Side-chain substitutions in a minibinder against serine acetyltransferase

The target was serine acetyltransferase from Epsilonproteobacteria, possibly a single domain of it: MIKSYEKFKEYINEDEKVNFGKSLSFKEKIFNNKYKLLLLLLRYCNFMINKKDKNLVEKIAFKIALKFYNHYKHKFNIEIKPKVKIGKGFRIPHPIGIVINSNAKIGDYFTILQNVTIGNKREIDDVAVIGNNVSIGAGAVVVGKVKIGNYVEIGANAVVVKNVPDNCIVAGVPAKIIKQK

The starting binder had this sequence: SEEEEEEEADPEFREAARLLRSPSFGGRAIHRVVVIIIVAAVIGSKNAKARARKLLGEILRSSRNRRLFRRVLS

In silico complex, binder last:
């Protein structure tokens, strides 16, 4: 959860490091690379949604940022609402066709490949809780109220419908542990 | 006091000001100006935030620019 401008800046810097290899300069942030701006807007909107006492500049900036974020998420065919809780170092190598239910809770250093869905099952709160240092391979689906531990790798096209313990690799439909790390 | 900074303008802020005053200012140019304002407002220094506020004020003082701003780039 981003609770201060210091945390917001830390999250942006870590996101940029894992996606682009470095923290971006002011000019690099505004350069017409829609993906770079998408991450900045996601984190700012996430910070502002939870901030109770916004000054006038913050209110205006938030309205504009949210409008731009919604524009870019549509262009990328991505469904990640700004309220979703995703830890620092959010890595998206291919920002295409990703759906993350807004009630999901995701730890630090999460990597998500293209065409991945993290969705609910029957209830709006039946969504995953995902630990730190998790990667989800392309086309995989995580459905329902499952707990995924730390240092888990989810193979491409896997369908995860049960809890996954720490330190393992899962794959298949339904996903099963194929290697203990 | 709202901003009358002189100066040493960052090239991106100078370009944004130039674009806003151009007779041919339109959709792609408004996108760049708004991105500069957002980035400055979100992560900029105190000086950069003040310059962003000034640019936003320039947009809001012109009916043409208000119309462009309201359309939001797509």
């Amino acid at each position: 959860m981003i609770k201060s401008y210091e945390k917001f800046k830390e999250y942006i810097n870590e996101d940029e490091k894992v996606n682009f290899g470095k923290s971006l300069s002011f000019k690099e942030k505004i350069f017409n690379n829609k993906y770079k701006l998408l991450l900045l807007l996601l984190r700012y909107c996430n910070f502002m949604i939870n901030k109770k006492d916004k000054n006038l500049v913050e209110k205006i900036a938030f309205k504009i940022a949210l409008k731009f974020y919604n524009h870019y998420k549509h262009k990328f065919n991505i469904e990640i609402k700004p309220k979703v809780k995703i830890g620092k170092g959010f890595r998206i190598p291919h920002p295409i066709g990703i759906v993350i239910n807004s009630n999901a809770k995701i730890g630090d250093y999460f990597t998500i490949l293209q065409n991945v869905t993290i969705g609910n099952k029957r209830e709006i709160d039946d969504v995953a809780v995902i630990g730190n240092n998790v990667s989800i391979g392309a086309g995989a689906v995580v459905v329902g109220k499952v707990k995924i531990g730390n240092y888990v790798e989810i193979g491409a096209n896997a369908v995860v419908v049960k809890n996954v313990p720490d330190n393992c690799i899962v794959a298949g439909v339904p996903a099963k542990i194929i290697k203990q790390k | 006091s709202e901003e009358e900074e002189e100066e040493e303008a960052d090239p991106e802020f100078r370009e944004a000001a130039r674009l806003l005053r151009s007779p041919s200012f339109g959709g792609r140019a408004i996108h760049r100006v708004v991105v500069i304002i957002i980035v400055a407002a979100v992560i900029g220094s105190k000086n950069a935030k003040a310059r962003a506020r000034k640019l936003l004020g320039e947009i809001l003082r012109s009916s043409r620019n208000r119309r462009l701003f309201r359309r939001v780039l797509s």

All structures and binding effects described here are computed predictions, not experimental measurements.

The first mutant combined V42I and L73M. Val42, in the binder's second helix, had rested against target Phe8 and Tyr44, while Leu73, in the fourth, had made no steady contact. The modelled interaction got stronger, and this mutant became the parent. Ile42 lay against target Leu40 and Tyr44. Met73 reached target Lys63, Ile64 and Lys67, hydrogen bonding to the last through its backbone, and binder Ile38 gained target Ala61 and Ala65. Longer nonpolar side chains probably covered more surface, although neither substitution was tested alone.

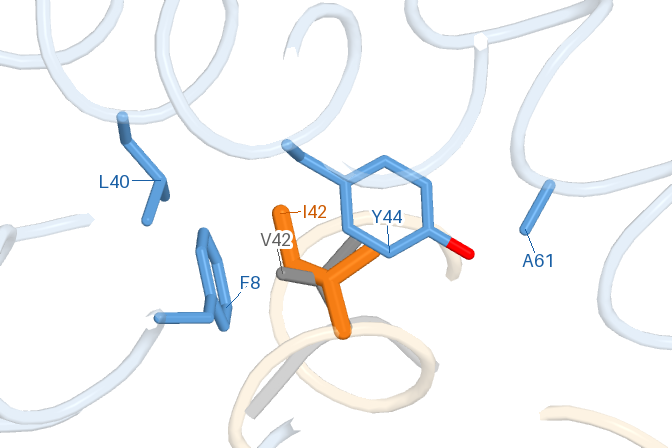
V42I near target Phe8, Leu40, Tyr44 and Ala61, with the old side chain gray, the new one orange and target residues blue. These views use one predicted model apiece and draw its polar contacts as dashes; some don't hold up in repeat predictions, and the text doesn't count them.

I38L and A40G both fell in the second helix, where Ile38 had touched target Ala61, Ile64 and Ala65, and Ala40 had touched target Phe26. The pair was predicted to be beneficial and was carried forward. Leu38 kept the same partners, Gly40 only grazed Phe26, and binder Glu8 lost a hydrogen bond to the Phe26 backbone. These contacts did not explain the gain. Leucine may have fitted better beside the small alanines, but its effect could not be separated from that of glycine.

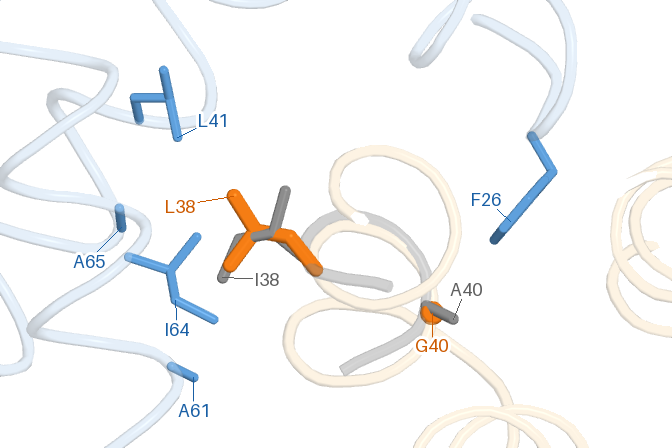
I38L and A40G with target Phe26, Leu41, Ala61, Ile64 and Ala65.

V35L lengthened a second-helix side chain that had contacted target Ile30 and Phe68. The mutant ranked level with the parent, which was retained. Leu35 also reached target Leu37, so the site apparently had room for another carbon without rewarding it.

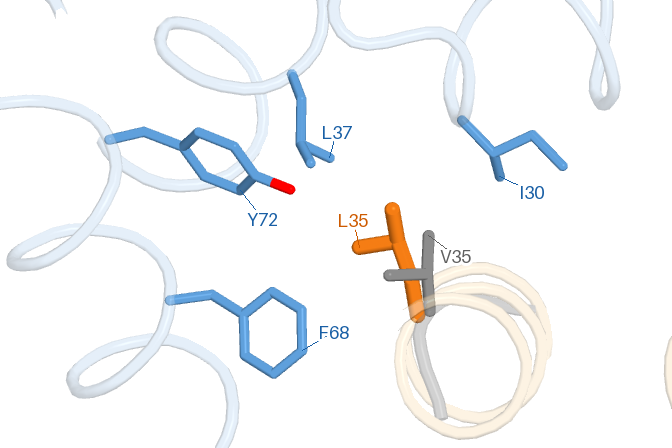
V35L with target Ile30, Leu37, Phe68 and Tyr72.

In the third helix, L56F replaced a leucine that had leaned on target Ile60. This mutant ranked higher and became the new parent. Phe56 had the same partner, and its broad ring probably covered the isoleucine more fully. Here the predicted gain could be assigned to a single substitution.

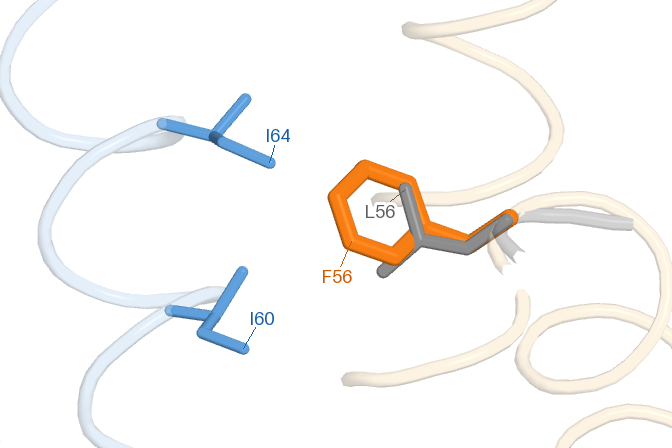
L56F with target Ile60 and Ile64.

V35L was then made in this parent, where Val35 touched target Ile30, Leu37 and Phe68. Its predicted effect was neutral, and valine stayed. Leu35 held Leu37 and Phe68 but lost Ile30, suggesting that the extra length shifted the packing without improving it.

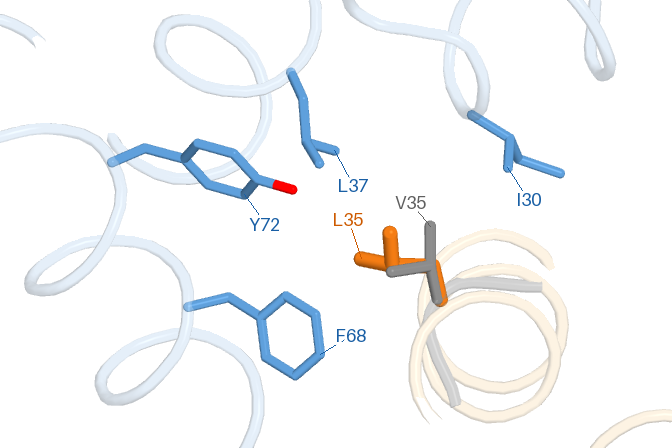
V35L beside target Ile30, Leu37, Phe68 and Tyr72.

D10L removed a negative charge from the first helix, at a position with no lasting target contact. The modelled interaction was essentially unchanged, so the parent stood. Leu10 found no partner either, and presumably had nothing within reach to pack against.

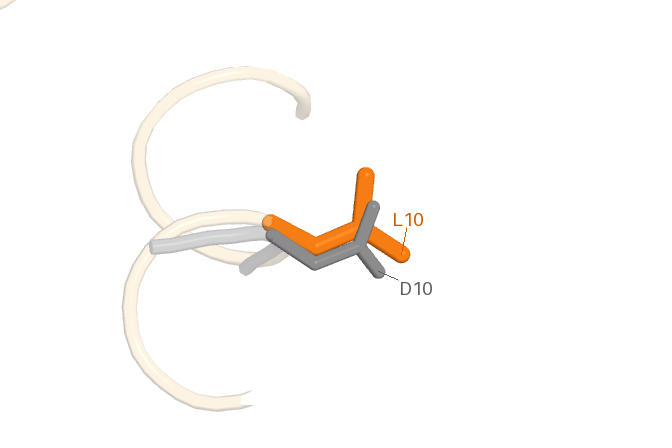
D10L, with no target residue close enough to be drawn.

E12H altered a first-helix glutamate that had lain against target Phe26, Lys27 and Ile30. It was predicted to be strongly deleterious and was discarded. His12 kept those partners and added target Phe31, while binder Glu8 gained hydrogen bonds to target Ser25 and the Phe26 backbone. However, binder Val39 lost target Leu40, and binder Ser74 lost its backbone hydrogen bond to target Lys67. Glutamate's charge may have complemented Lys27, or the rigid histidine ring may have nudged the binder out of position. New contacts alone were no guarantee of improvement.

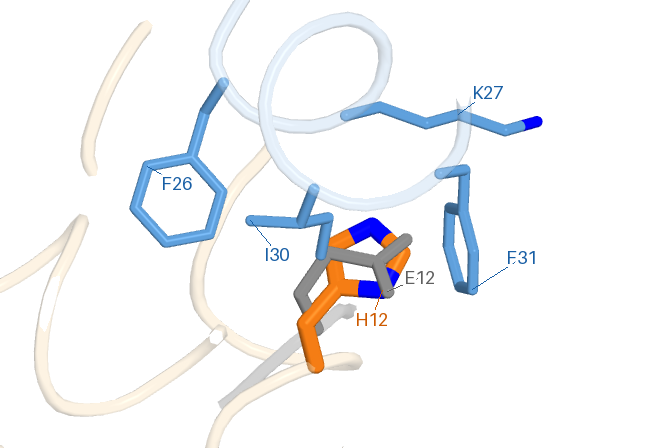
E12H with target Phe26, Lys27, Ile30 and Phe31.

The next mutant paired A9Q with V35L. Ala9, in the first helix, had touched target Phe26, and Val35 had met target Ile30, Leu37 and Phe68. It ranked neither higher nor lower and was not kept. Both new residues retained their partners. Binder Glu8 gained contact with Phe26 and binder Arg32 with target Phe31, but binder Glu12 lost Ile30, and binder Ile36 lost Phe26 and Ile30. The gains and losses may have cancelled.

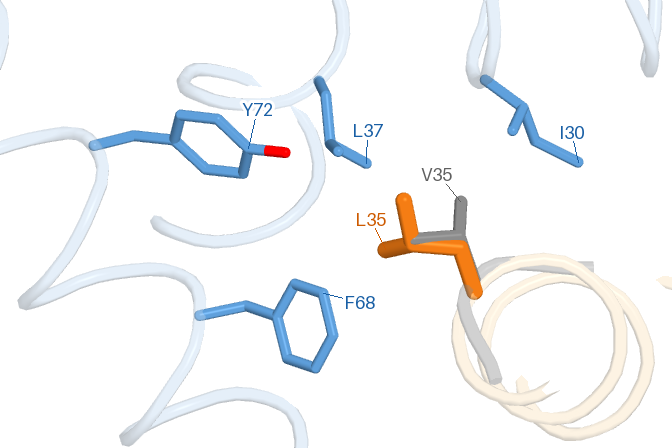
V35L, from the A9Q/V35L mutant, with target Ile30, Leu37, Phe68 and Tyr72.

V35L was also combined with I43V. Val35 had the partners just described, and Ile43, further along the same helix, had contacted target Phe8 and Lys29. The predicted result was neutral, leaving the parent in place. Val43 still reached both residues, Leu35 lost Ile30, and binder His31 lost target Phe68. Position 43 seemed able to spare a carbon.

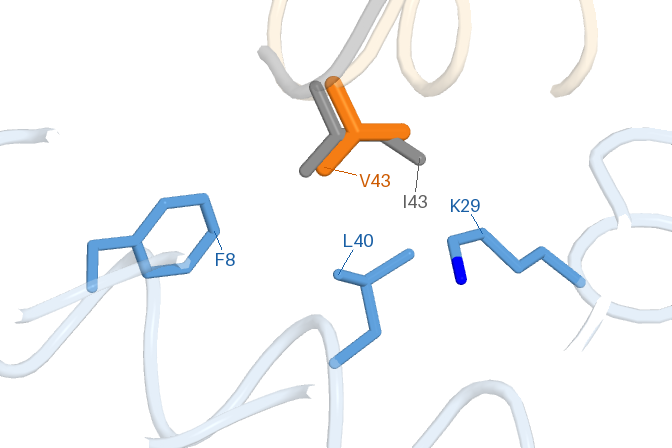
I43V, from the V35L/I43V mutant, with target Phe8, Lys29 and Leu40.

V34T and I43V changed the second-helix valine beside target Phe68 and the isoleucine beside target Phe8 and Lys29. The modelled interaction held steady, and neither was adopted. Both new residues preserved those contacts, and binder Arg32 picked up target Phe31. Threonine closely resembles valine in shape, which probably let it serve despite its hydroxyl group.

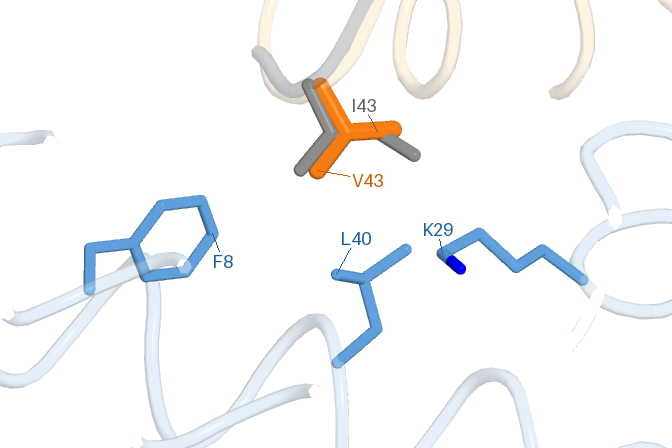
I43V, from the V34T/I43V mutant, with target Phe8, Lys29 and Leu40.

E8F and I42Y introduced aromatic rings into the first and second helices. Binder Glu8 had only brushed target Ser25 and Phe26, whereas Ile42 had packed against target Leu40 and Tyr44. The mutant ranked far lower and was dropped. It could not be placed reliably on the target, so its contacts were unknown. Tyrosine may have been too bulky for a site that accepted valine and isoleucine, but E8F could also have been responsible.

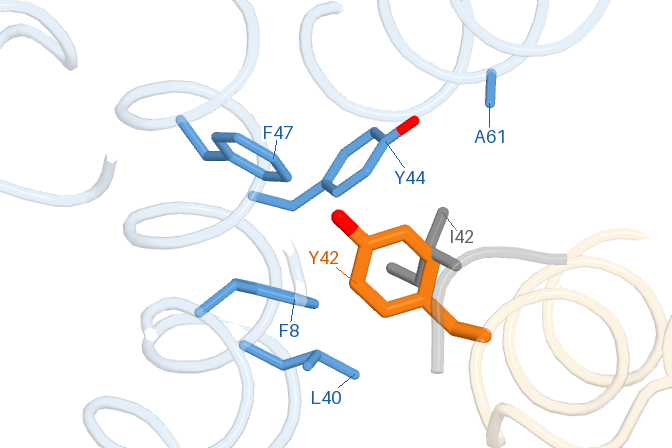
I42Y laid onto the parent's pose, with target Phe8, Leu40, Tyr44, Phe47 and Ala61.

A9Q and P11S both lay in the first helix, where Ala9 had touched target Phe26 and Pro11 had no consistent partner. Together they were predicted to be neutral, and the parent remained. Gln9 stayed on Phe26, and Ser11 found no steady contact. Binder Glu8 gained hydrogen bonds to target Ser25 and the backbones of Phe26 and Lys27, while binder Phe13 and Ile36 lost Phe26 and binder Ile42 lost target Leu40. Polar contacts seemed to have been traded for nonpolar ones without net benefit.

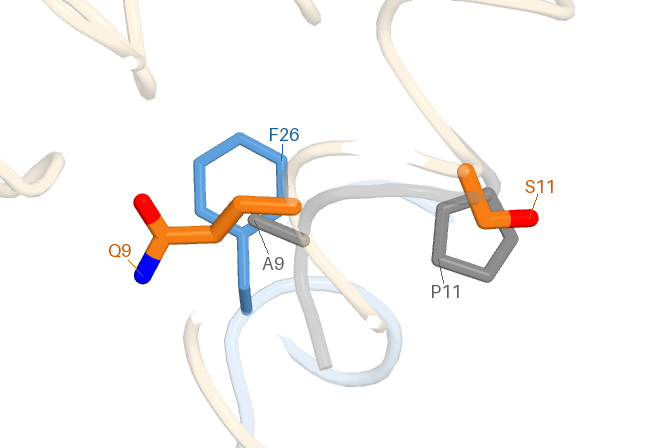
A9Q and P11S with target Phe26.

V72E placed a charge in the fourth helix, where valine had sat against target Phe68. The modelled interaction got weaker, and valine was retained. Glu72 hardly reached the ring, although binder Met73 now did and binder Glu8 gained a hydrogen bond to the target Phe26 backbone. A carboxylate, which prefers water, was probably a poor replacement for nonpolar packing.

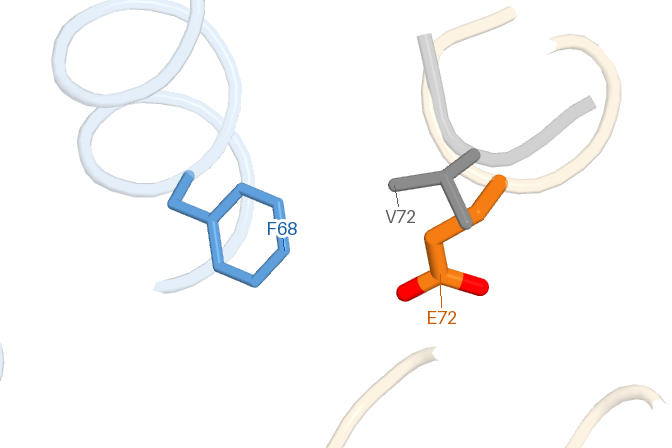
V72E with target Phe68.

S1G and R71E changed the binder's N-terminus and reversed a charge in its fourth helix, where neither original residue had steadily touched the target. The ranking barely moved, and the parent was kept. Gly1 and Glu71 likewise stayed clear of the interface, which probably explained the indifference.

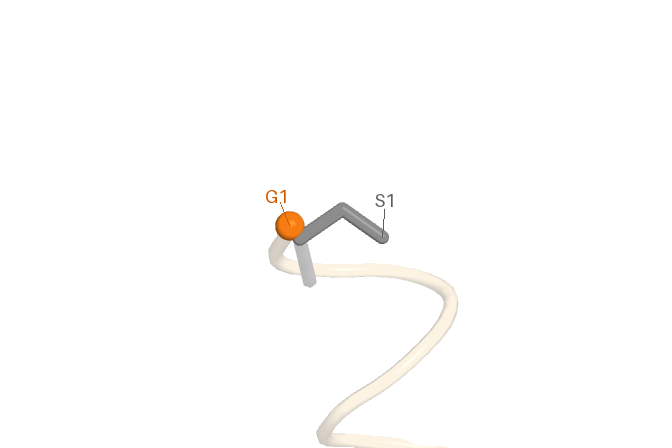
S1G, with no target residue close enough to be drawn.

F13V and I36F shrank a first-helix residue that had touched target Phe26 and enlarged a second-helix residue that had touched target Phe26 and Ile30. The pair was predicted to be severely deleterious and was rejected. No trustworthy binding pose emerged. Valine may have left a gap, or the new ring may have crowded the site, but the two effects could not be distinguished.

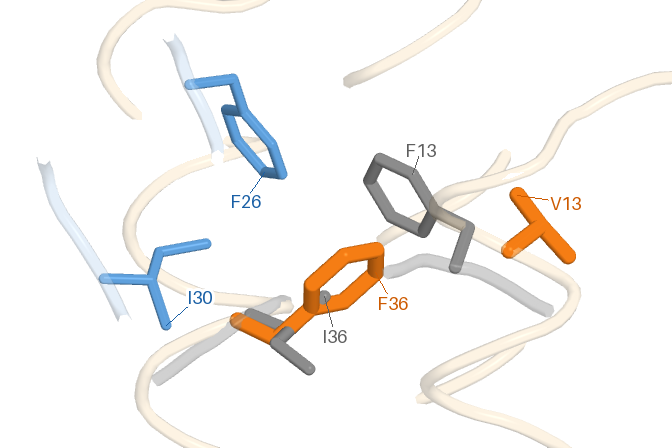
I36F and F13V with target Phe26 and Ile30.

The best design carried I38L, A40G, V42I, L56F and L73M. It ranked far higher than the starting binder, and its interface was predicted with confidence: SEEEEEEEADPEFREAARLLRSPSFGGRAIHRVVVIILVGAIIGSKNAKARARKLFGEILRSSRNRRLFRRVMS

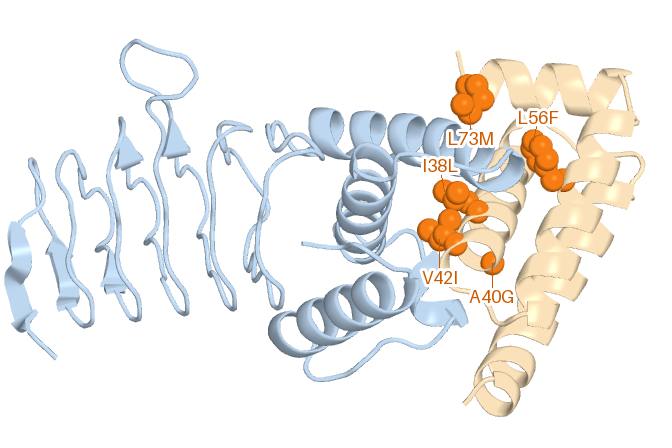
The final complex, with the target pale blue, the binder pale orange and side chains that differ from the start as orange spheres.

Overall, the predictions favored nonpolar coverage of the target's helices, with the binder's second helix carrying most of the interface. They favored Leu38 against target Ala61, Ile64 and Ala65, Ile42 against target Leu40 and Tyr44, and Met73 against target Ile64 and Lys67, although these, like Gly40, arrived in pairs. The clearest single preference was for an aromatic ring at position 56, over target Ile60. Around target Phe26 and Ile30, the best design kept Glu12, Phe13, Ile36 and Val39, and around target Phe68 it kept His31, Val34, Val35 and Val72.

Binder positions 9, 34, 35 and 43 tolerated the substitutions tried, and changes away from the interface, at 1, 10, 11 and 71, brought no predicted benefit. The predictions argued against histidine at 12, a negative charge at 72, and the pairs E8F/I42Y and F13V/I36F, each of which put a large ring where a branched aliphatic side chain had already fitted.